# Reading the interface of a minibinder, swap by swap

The target is a membrane carboxypeptidase (penicillin-binding protein) from Klebsiella pneumoniae.

Target sequence: MVSHHYGTQTVNRGAVLPGMLVKHRESTWTASANKRGRLYLHRGIERTYTTDLLVEVFLNGRGDALNVRKS

Starting minibinder: SSSSSESLKEAIEDYKDNIADVEKDIKKLRKKINKIESAENLSDKAKAKLAKLKQMLKISEATLETKKKRLKAAEEELKASS

In silico complex, binder last:
């Protein structure tokens, strides 16, 4: 993934949709679900979640949040 | 199709949960800001904390507005498809 060349944006965790790329603990994760105050993340077989109020999402070349599940 | 409609209903419920969580965060941020702003004297450290809280509030309010627009659009889509 090279989408981080367009930077990140800090948003409230509630903005994160499944398929968005999230910078978490200095790594890139893909959002899998966002339910009941937990943002679930994965990279390959590794899975985790965060309850951080603010999260960083990667942007596409238009400055919008990158979503790898949406065309 | 009813499976497409069911998927949209699930998304709507997720949006509502996300909105509730963001609204809770905003309420907590406003409470903290009001408490600091009510102090008679603000140290430089307190002023910096206040600035950070106001930034977090602004970001969270923008998030809430966007999510509410998405919810409204999803609800209208469901109504049109049913």
């Amino acid at each position: 993934m090279v989408s981080h060349h367009y930077g990140t944006q800090t948003v409230n965790r509630g903005a994160v949709l499944p398929g968005m790329l999230v910078k978490h603990r200095e790594s890139t994760w893909t959002a899998s679900a966002n339910k009941r105050g937990r943002l679930y993340l994965h990279r390959g077989i590794e899975r985790t979640y965060t309850t951080d109020l603010l999260v960083e999402v990667f942007l596409n070349g238009r400055g919008d949040a990158l979503n790898v599940r949406k065309s | 199709s009813s499976s497409s409609s069911e998927s949209l209903k699930e998304a709507i419920e997720d949006y509502k949960d996300n909105i509730a969580d963001v609204e809770k965060d905003i309420k907590k941020l406003r409470k903290k800001i009001n408490k600091i702003e009510s102090a008679e004297n603000l140290s430089d450290k307190a002023k910096a904390k206040l600035a950070k809280l106001k930034q977090m509030l602004k970001i969270s309010e923008a998030t809430l507005e966007t999510k509410k627009k998405r919810l409204k659009a999803a609800e209208e889509e469901l109504k049109a498809s049913s």

Every structure and outcome here is a computational model's view of the interface, not a laboratory measurement.

## 1. What happens with proline in place of the binder's Glu10 and glutamate in place of its Asp25?

Prediction: The modelled interface deteriorates against the reference, the best design so far, here the starting sequence. Asp25, on helix 1, rests against target Leu53, while Glu10 has no regular partner. The mutant cannot be placed reliably. Proline may disrupt the helix, but either swap could be responsible.

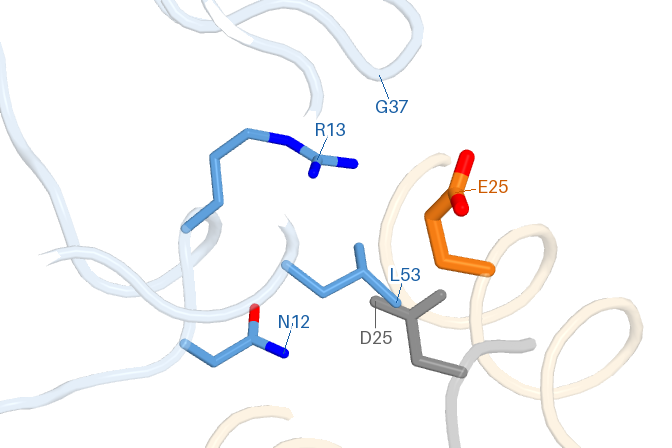
Glutamate (orange) in place of Asp25 (gray), with target Asn12, Arg13, Gly37 and Leu53 in blue. Dashes in these pictures mark polar contacts in a single prediction; the text goes by what most predictions agree on, which may be fewer bonds.

## 2. What about aspartate in place of Ser60 and arginine in place of Lys67?

Prediction: Computed affinity falls. On helix 2, Ser60 hydrogen-bonds to target Asn12, and Lys67 to the backbone of target Gly14. Larger side chains may fit these spots poorly, though the mutant's position is too uncertain to tell.

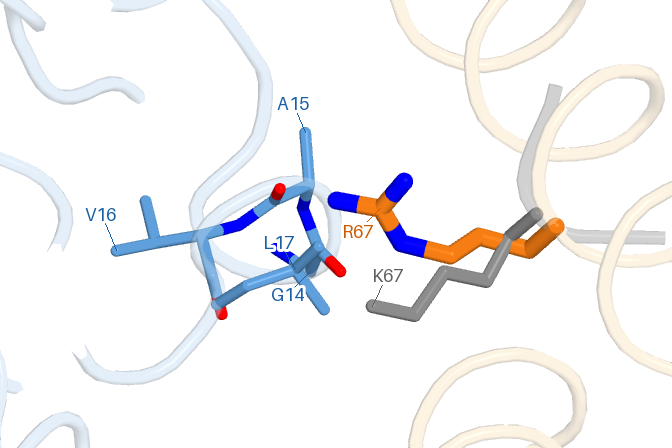
Arginine in place of Lys67, overlaid on the reference pose beside target Gly14 to Leu17.

## 3. How does the binder fare with tyrosine in place of Asn18 and histidine in place of Lys67?

Prediction: The modelled interface deteriorates. Both original residues contact target Gly14, whereas the mutant finds no dependable placement. Rings may be awkward so close to the target's backbone.

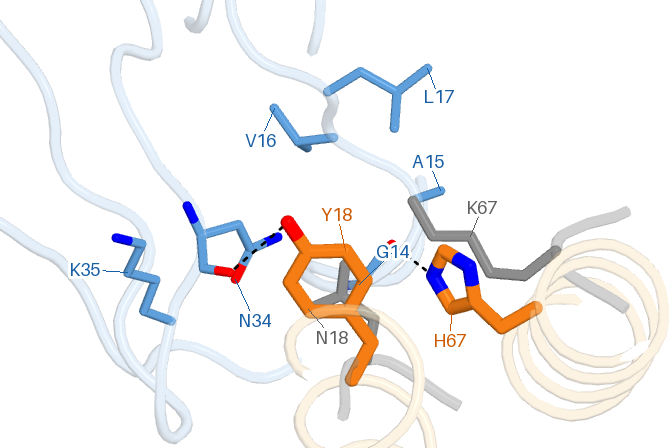
Tyrosine in place of Asn18 and histidine in place of Lys67, near target Gly14, Leu17 and Asn34.

## 4. What does leucine in place of Val22 do?

Prediction: Expected affinity falls. Val22, on helix 1, lies against target Asn12, and with leucine the binding mode becomes uncertain. Both are hydrophobic, so size or shape is the likely problem.

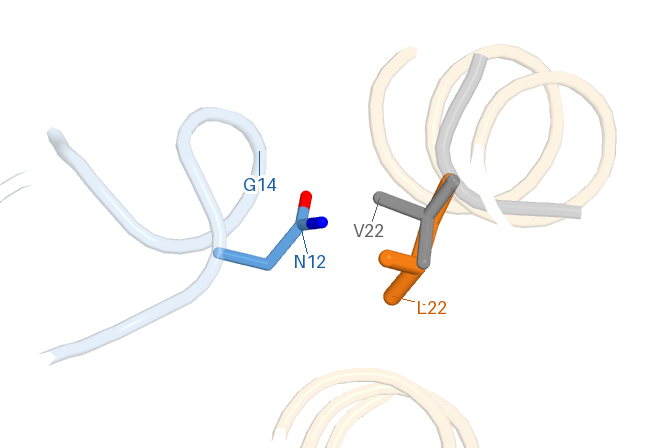
Leucine in place of Val22, beside target Asn12 and Gly14.

## 5. What follows from aspartate in place of Asn18 and asparagine in place of Ile59?

Prediction: With this pair, the modelled interface deteriorates. Asn18 touches target Gly14, and Ile59 covers target Thr10, Val11 and Leu54. No convincing complex emerges afterwards. Asparagine probably suits that largely nonpolar patch poorly, though the added charge at 18 may also matter.

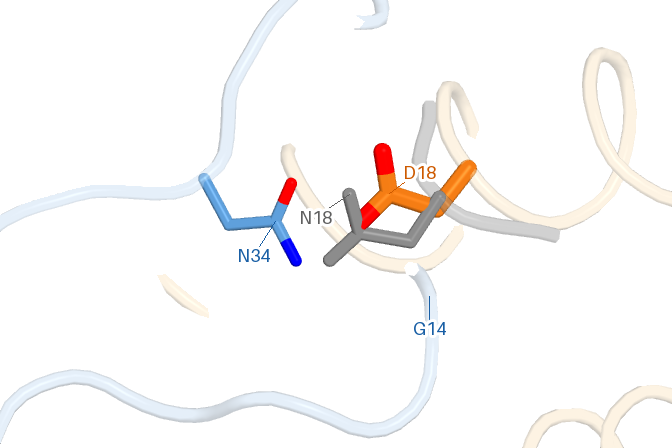
Aspartate in place of Asn18, overlaid on the reference pose near target Gly14 and Asn34.

## 6. What about leucine in place of Ala11 and asparagine in place of Arg70?

Prediction: Computed affinity rises, and this mutant becomes the reference. Neither position touches the target consistently, before or after, but binder Asp17 gains a hydrogen bond to the backbone of target Arg36. The benefit seems indirect and cannot be assigned to either swap.

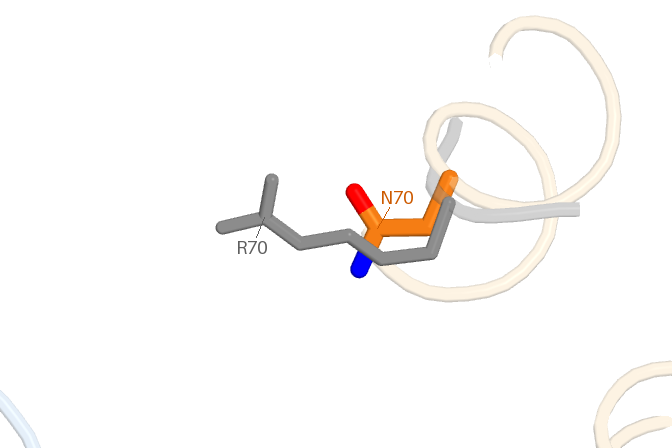
Asparagine in place of Arg70, with no target residue close enough to draw.

## 7. Do arginine in place of Lys58 and valine in place of Ile59 matter?

Prediction: The modelled interface deteriorates. Position 58 has no lasting target contact either way, and Val59 still meets target Thr10, Val11 and Leu54. Binder Asp17, however, loses its new hydrogen bond. The smaller valine may subtly change how the binder sits.

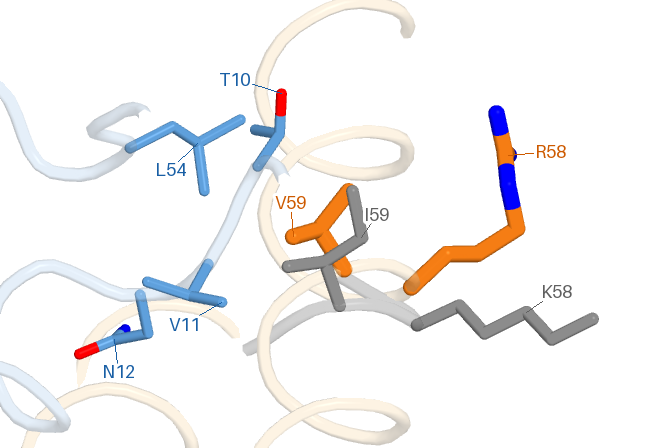
Arginine in place of Lys58 and valine in place of Ile59, with target Thr10, Val11, Asn12 and Leu54.

## 8. What comes of phenylalanine in place of Leu29 and tyrosine in place of Ser60?

Prediction: Expected affinity falls sharply. Leu29 leans on target Leu53 and Ser60 bonds to target Asn12, but the mutant has no clear docking position. Tyrosine may be too large for serine's space, and phenylalanine adds further bulk.

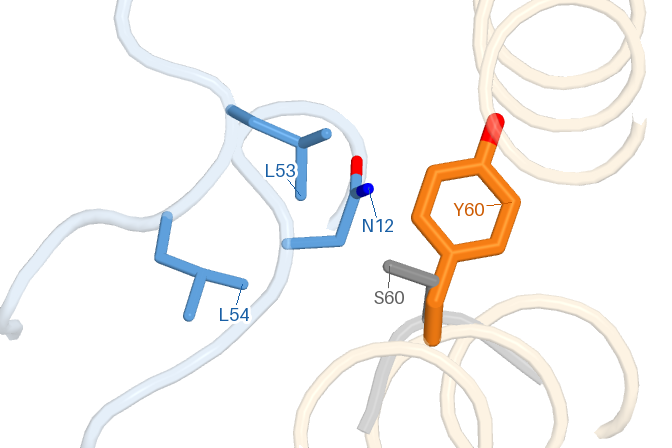
Tyrosine in place of Ser60, overlaid on the reference pose with target Asn12, Leu53 and Leu54.

## 9. What does asparagine in place of Asp21 do?

Prediction: The modelled interface improves greatly, giving a new reference. Asp21, on helix 1, hydrogen-bonds to the backbone of target Gly37, while Asn21 only grazes target Arg36 and Gly37. These contacts do not explain the gain. Possibly a neutral amide costs less than a charge to shield from water.

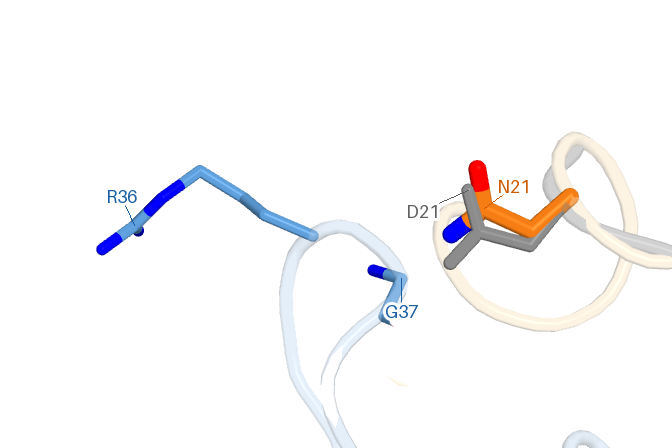
Asparagine in place of Asp21, beside target Arg36 and Gly37.

## 10. How about arginine in place of Lys24 and serine in place of Thr63?

Prediction: Computed affinity falls steeply. Neither residue at 24 engages the target steadily. Ser63 keeps threonine's hydrogen bond to the backbone of target Asn12 but loses contact with target Ala15. So small a change leaves the drop unexplained.

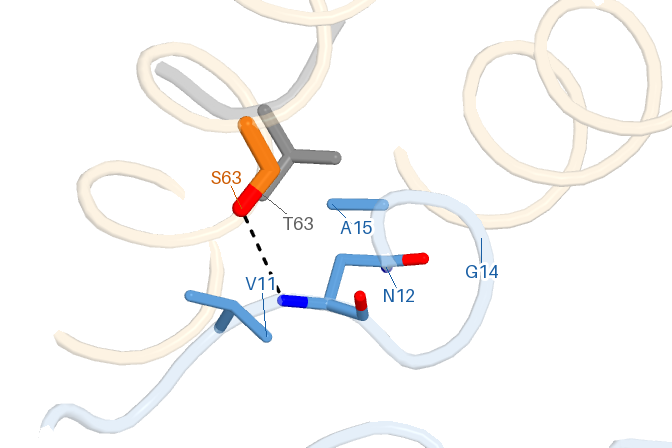
Serine in place of Thr63, with target Val11, Asn12, Gly14 and Ala15.

## 11. What happens with threonine in place of Asn18 and glutamate in place of Val22?

Prediction: The modelled interface deteriorates badly. In the current reference, Asn18 hydrogen-bonds to the backbone of target Asn34, and Val22 sits against target Asn12. The mutant's placement is unreliable. Threonine may not reach that backbone, and glutamate brings length and charge to a seemingly snug spot.

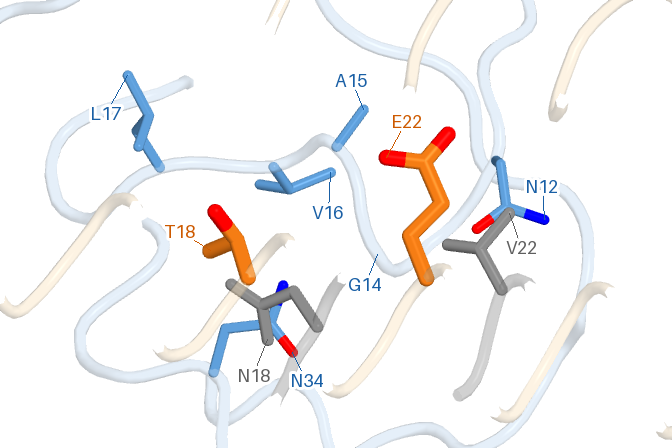
Threonine in place of Asn18 and glutamate in place of Val22, near target Asn12, Gly14 and Asn34.

## 12. Does glutamate in place of Asp14 make a difference?

Prediction: Yes, expected affinity falls. Asp14, on helix 1, forms a salt bridge with target Lys35, whereas Glu14 merely brushes target Pro18 and Asn34. The charge is unchanged, so the pairing appears to depend on aspartate's shorter reach.

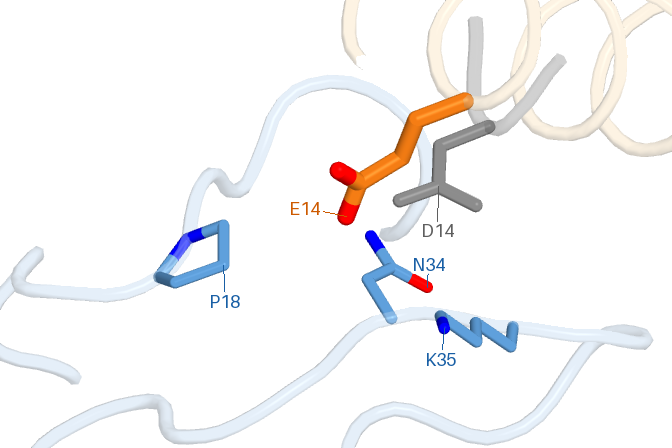
Glutamate in place of Asp14, with target Pro18, Asn34 and Lys35.

## 13. What follows from glutamate in place of Leu29 and valine in place of Ile59?

Prediction: A large fall in computed affinity. The originals cover target Leu53 and the neighbouring Thr10, Val11 and Leu54, and the mutant yields no trustworthy complex. Val59 keeps its contacts in mutant 7, which casts suspicion on the charge at 29 without isolating it.

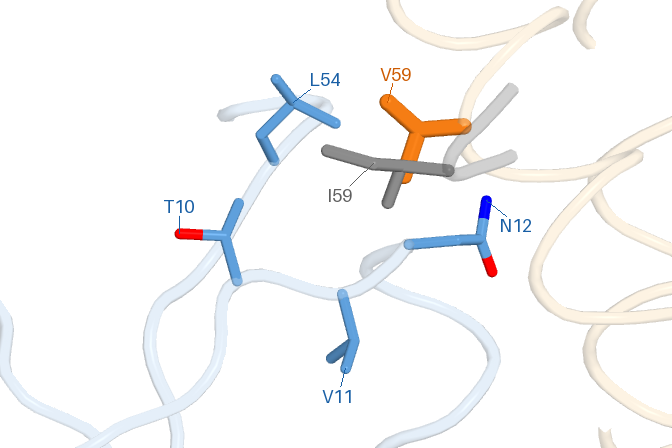
Valine in place of Ile59, with target Thr10, Val11, Asn12 and Leu54.

## 14. How about methionine in place of Lys28 and serine in place of Thr63?

Prediction: The modelled interface improves, and both swaps join the reference. Met28 lightly touches target Leu53, where lysine had no regular contact. Ser63 again holds target Asn12 and gives up Ala15. Elsewhere, binder Leu11, Asp14 and Asn18 settle against target Pro18, Lys35 and Gly14 respectively, while Leu29 leaves target Leu53.

Mutant 10 shares Ser63, so the accompanying swaps at 24 and 28 presumably separate the two outcomes.

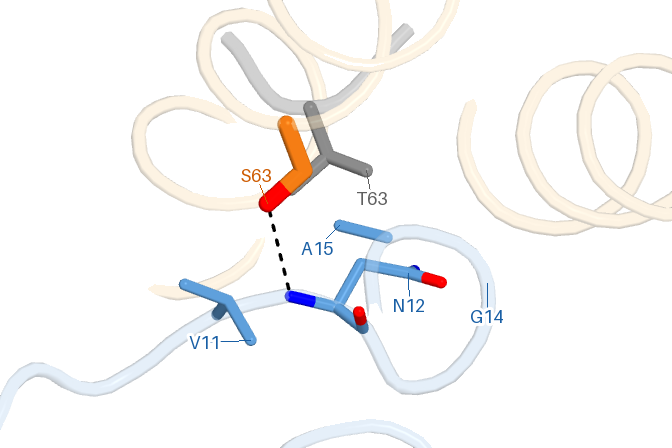
Serine in place of Thr63, beside target Val11, Asn12, Gly14 and Ala15.

## 15. What does isoleucine in place of Asp25 do?

Prediction: Expected affinity falls a long way. Asp25 now hydrogen-bonds to target Asn12 as well as touching Leu53. Isoleucine's side chain cannot make that bond, which may be why the mutant lacks a well-defined position.

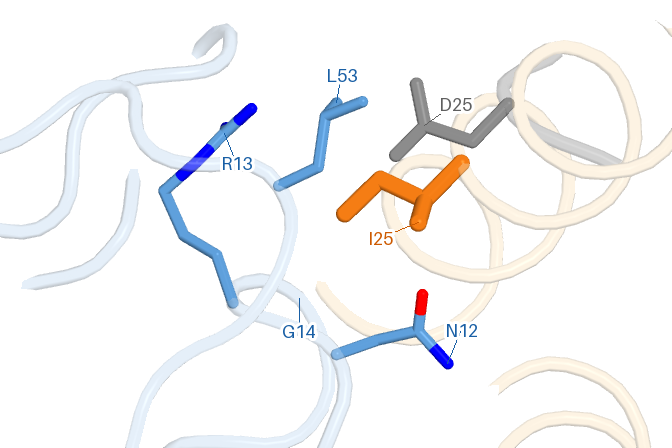
Isoleucine in place of Asp25, with target Asn12, Arg13, Gly14 and Leu53.

## 16. What comes of aspartate in place of Asn18 and phenylalanine in place of Asn70?

Prediction: Here the modelled interface deteriorates severely. Asn70 by now touches target Leu17, as does Phe70. Asp18 stays against target Gly14 and Asn34 but loses the bond to the Asn34 backbone, plausibly because aspartate lacks asparagine's hydrogen-bond donor. Binder Leu11 also loses target Pro18, and Asp17 its bond to target Arg36. Either swap may contribute.

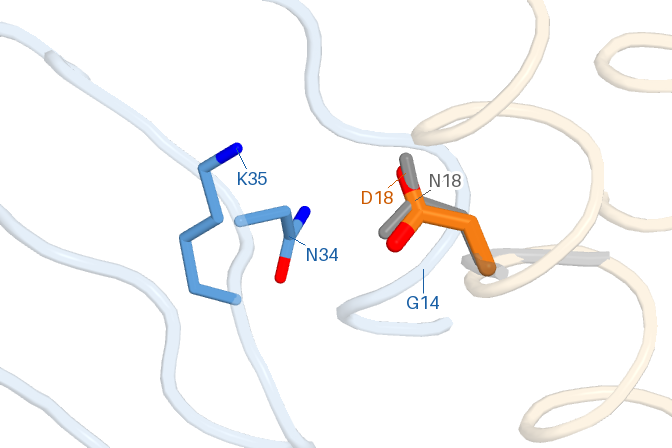
Aspartate in place of Asn18, with target Gly14, Asn34 and Lys35.

## 17. What happens with lysine in place of Asn70?

Prediction: Computed affinity falls heavily. Position 70, on helix 2, trades contact with target Leu17 for a salt bridge to target Asp64. Leu29 regains target Leu53, but binder Leu11, Asp14 and Asn18 lose their packing against target Pro18, Lys35 and Asn34. The new bridge may pull the binder away from a better fit.

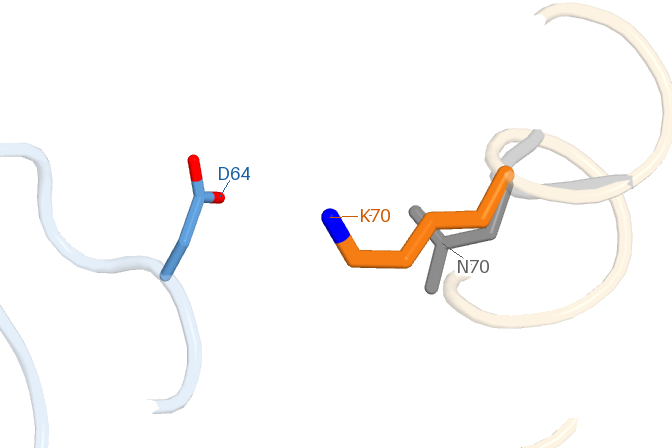
Lysine in place of Asn70 near target Asp64, with the reference binder overlaid on the mutant's pose.

## 18. How does leucine in place of Asp25 fare?

Prediction: The modelled interface deteriorates sharply. Aspartate's contacts with target Asn12 and Leu53 give way to an uncertain binding mode. With glutamate (in a pair) and isoleucine also losing ground, this position seems to need a side chain that is both short and polar.

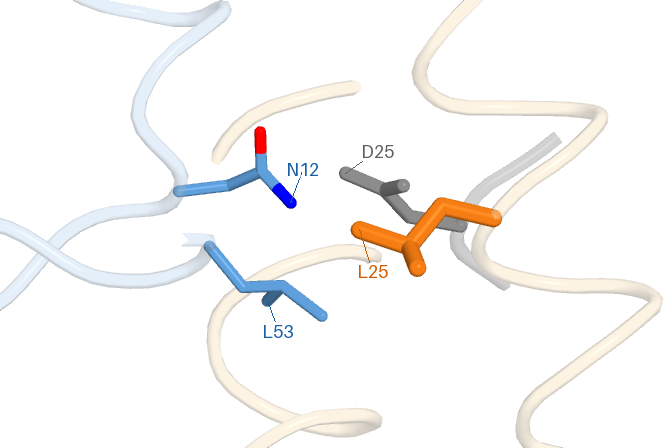
Leucine in place of Asp25, overlaid on the reference pose with target Asn12 and Leu53.

## What this target wants from a binder

The best design is mutant 14, with predicted affinity far above the start. It carries Leu11, Asn21, Met28, Ser63 and Asn70.

Final sequence: SSSSSESLKELIEDYKDNIANVEKDIKMLRKKINKIESAENLSDKAKAKLAKLKQMLKISEASLETKKKNLKAAEEELKASS

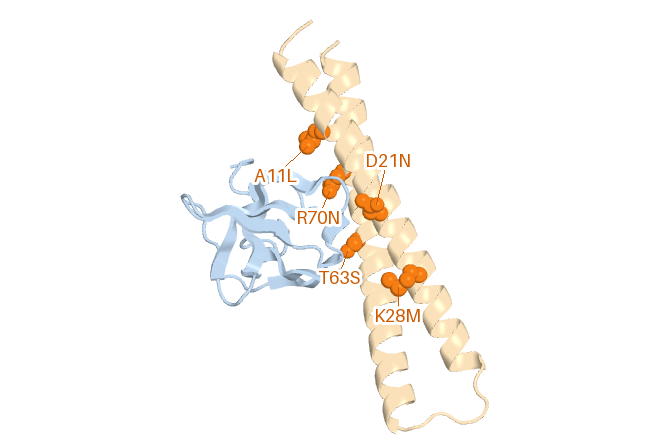
The final complex, with the target pale blue, the binder pale orange and side chains that differ from the start as orange spheres.

The predictions favor compact side chains around target Asn12: binder Asp25, Ser60 and Ser63 for hydrogen bonds, and Val22 for packing. They also favor polar groups that meet the target's backbone, with binder Asp17 reaching Arg36, Asn18 reaching Asn34, and Lys67 reaching Gly14 and Val16. A short acid at binder position 14 pairs with target Lys35, while a neutral amide at 21 gives the clearest single gain.

Hydrophobic contacts flank this polar centre. Binder Met56 and Ile59 cover the patch around target Leu54, and Leu11 and Tyr15 meet target Pro18 and Leu17, although no swap tests Met56 or Tyr15.

The predictions argue against leucine at binder position 22, hydrophobic residues at 25, glutamate at 14 and lysine at 70, despite its salt bridge. Less certainly, because the swaps come in pairs, they also discourage replacing Asn18, Ile59, Ser60 or Lys67.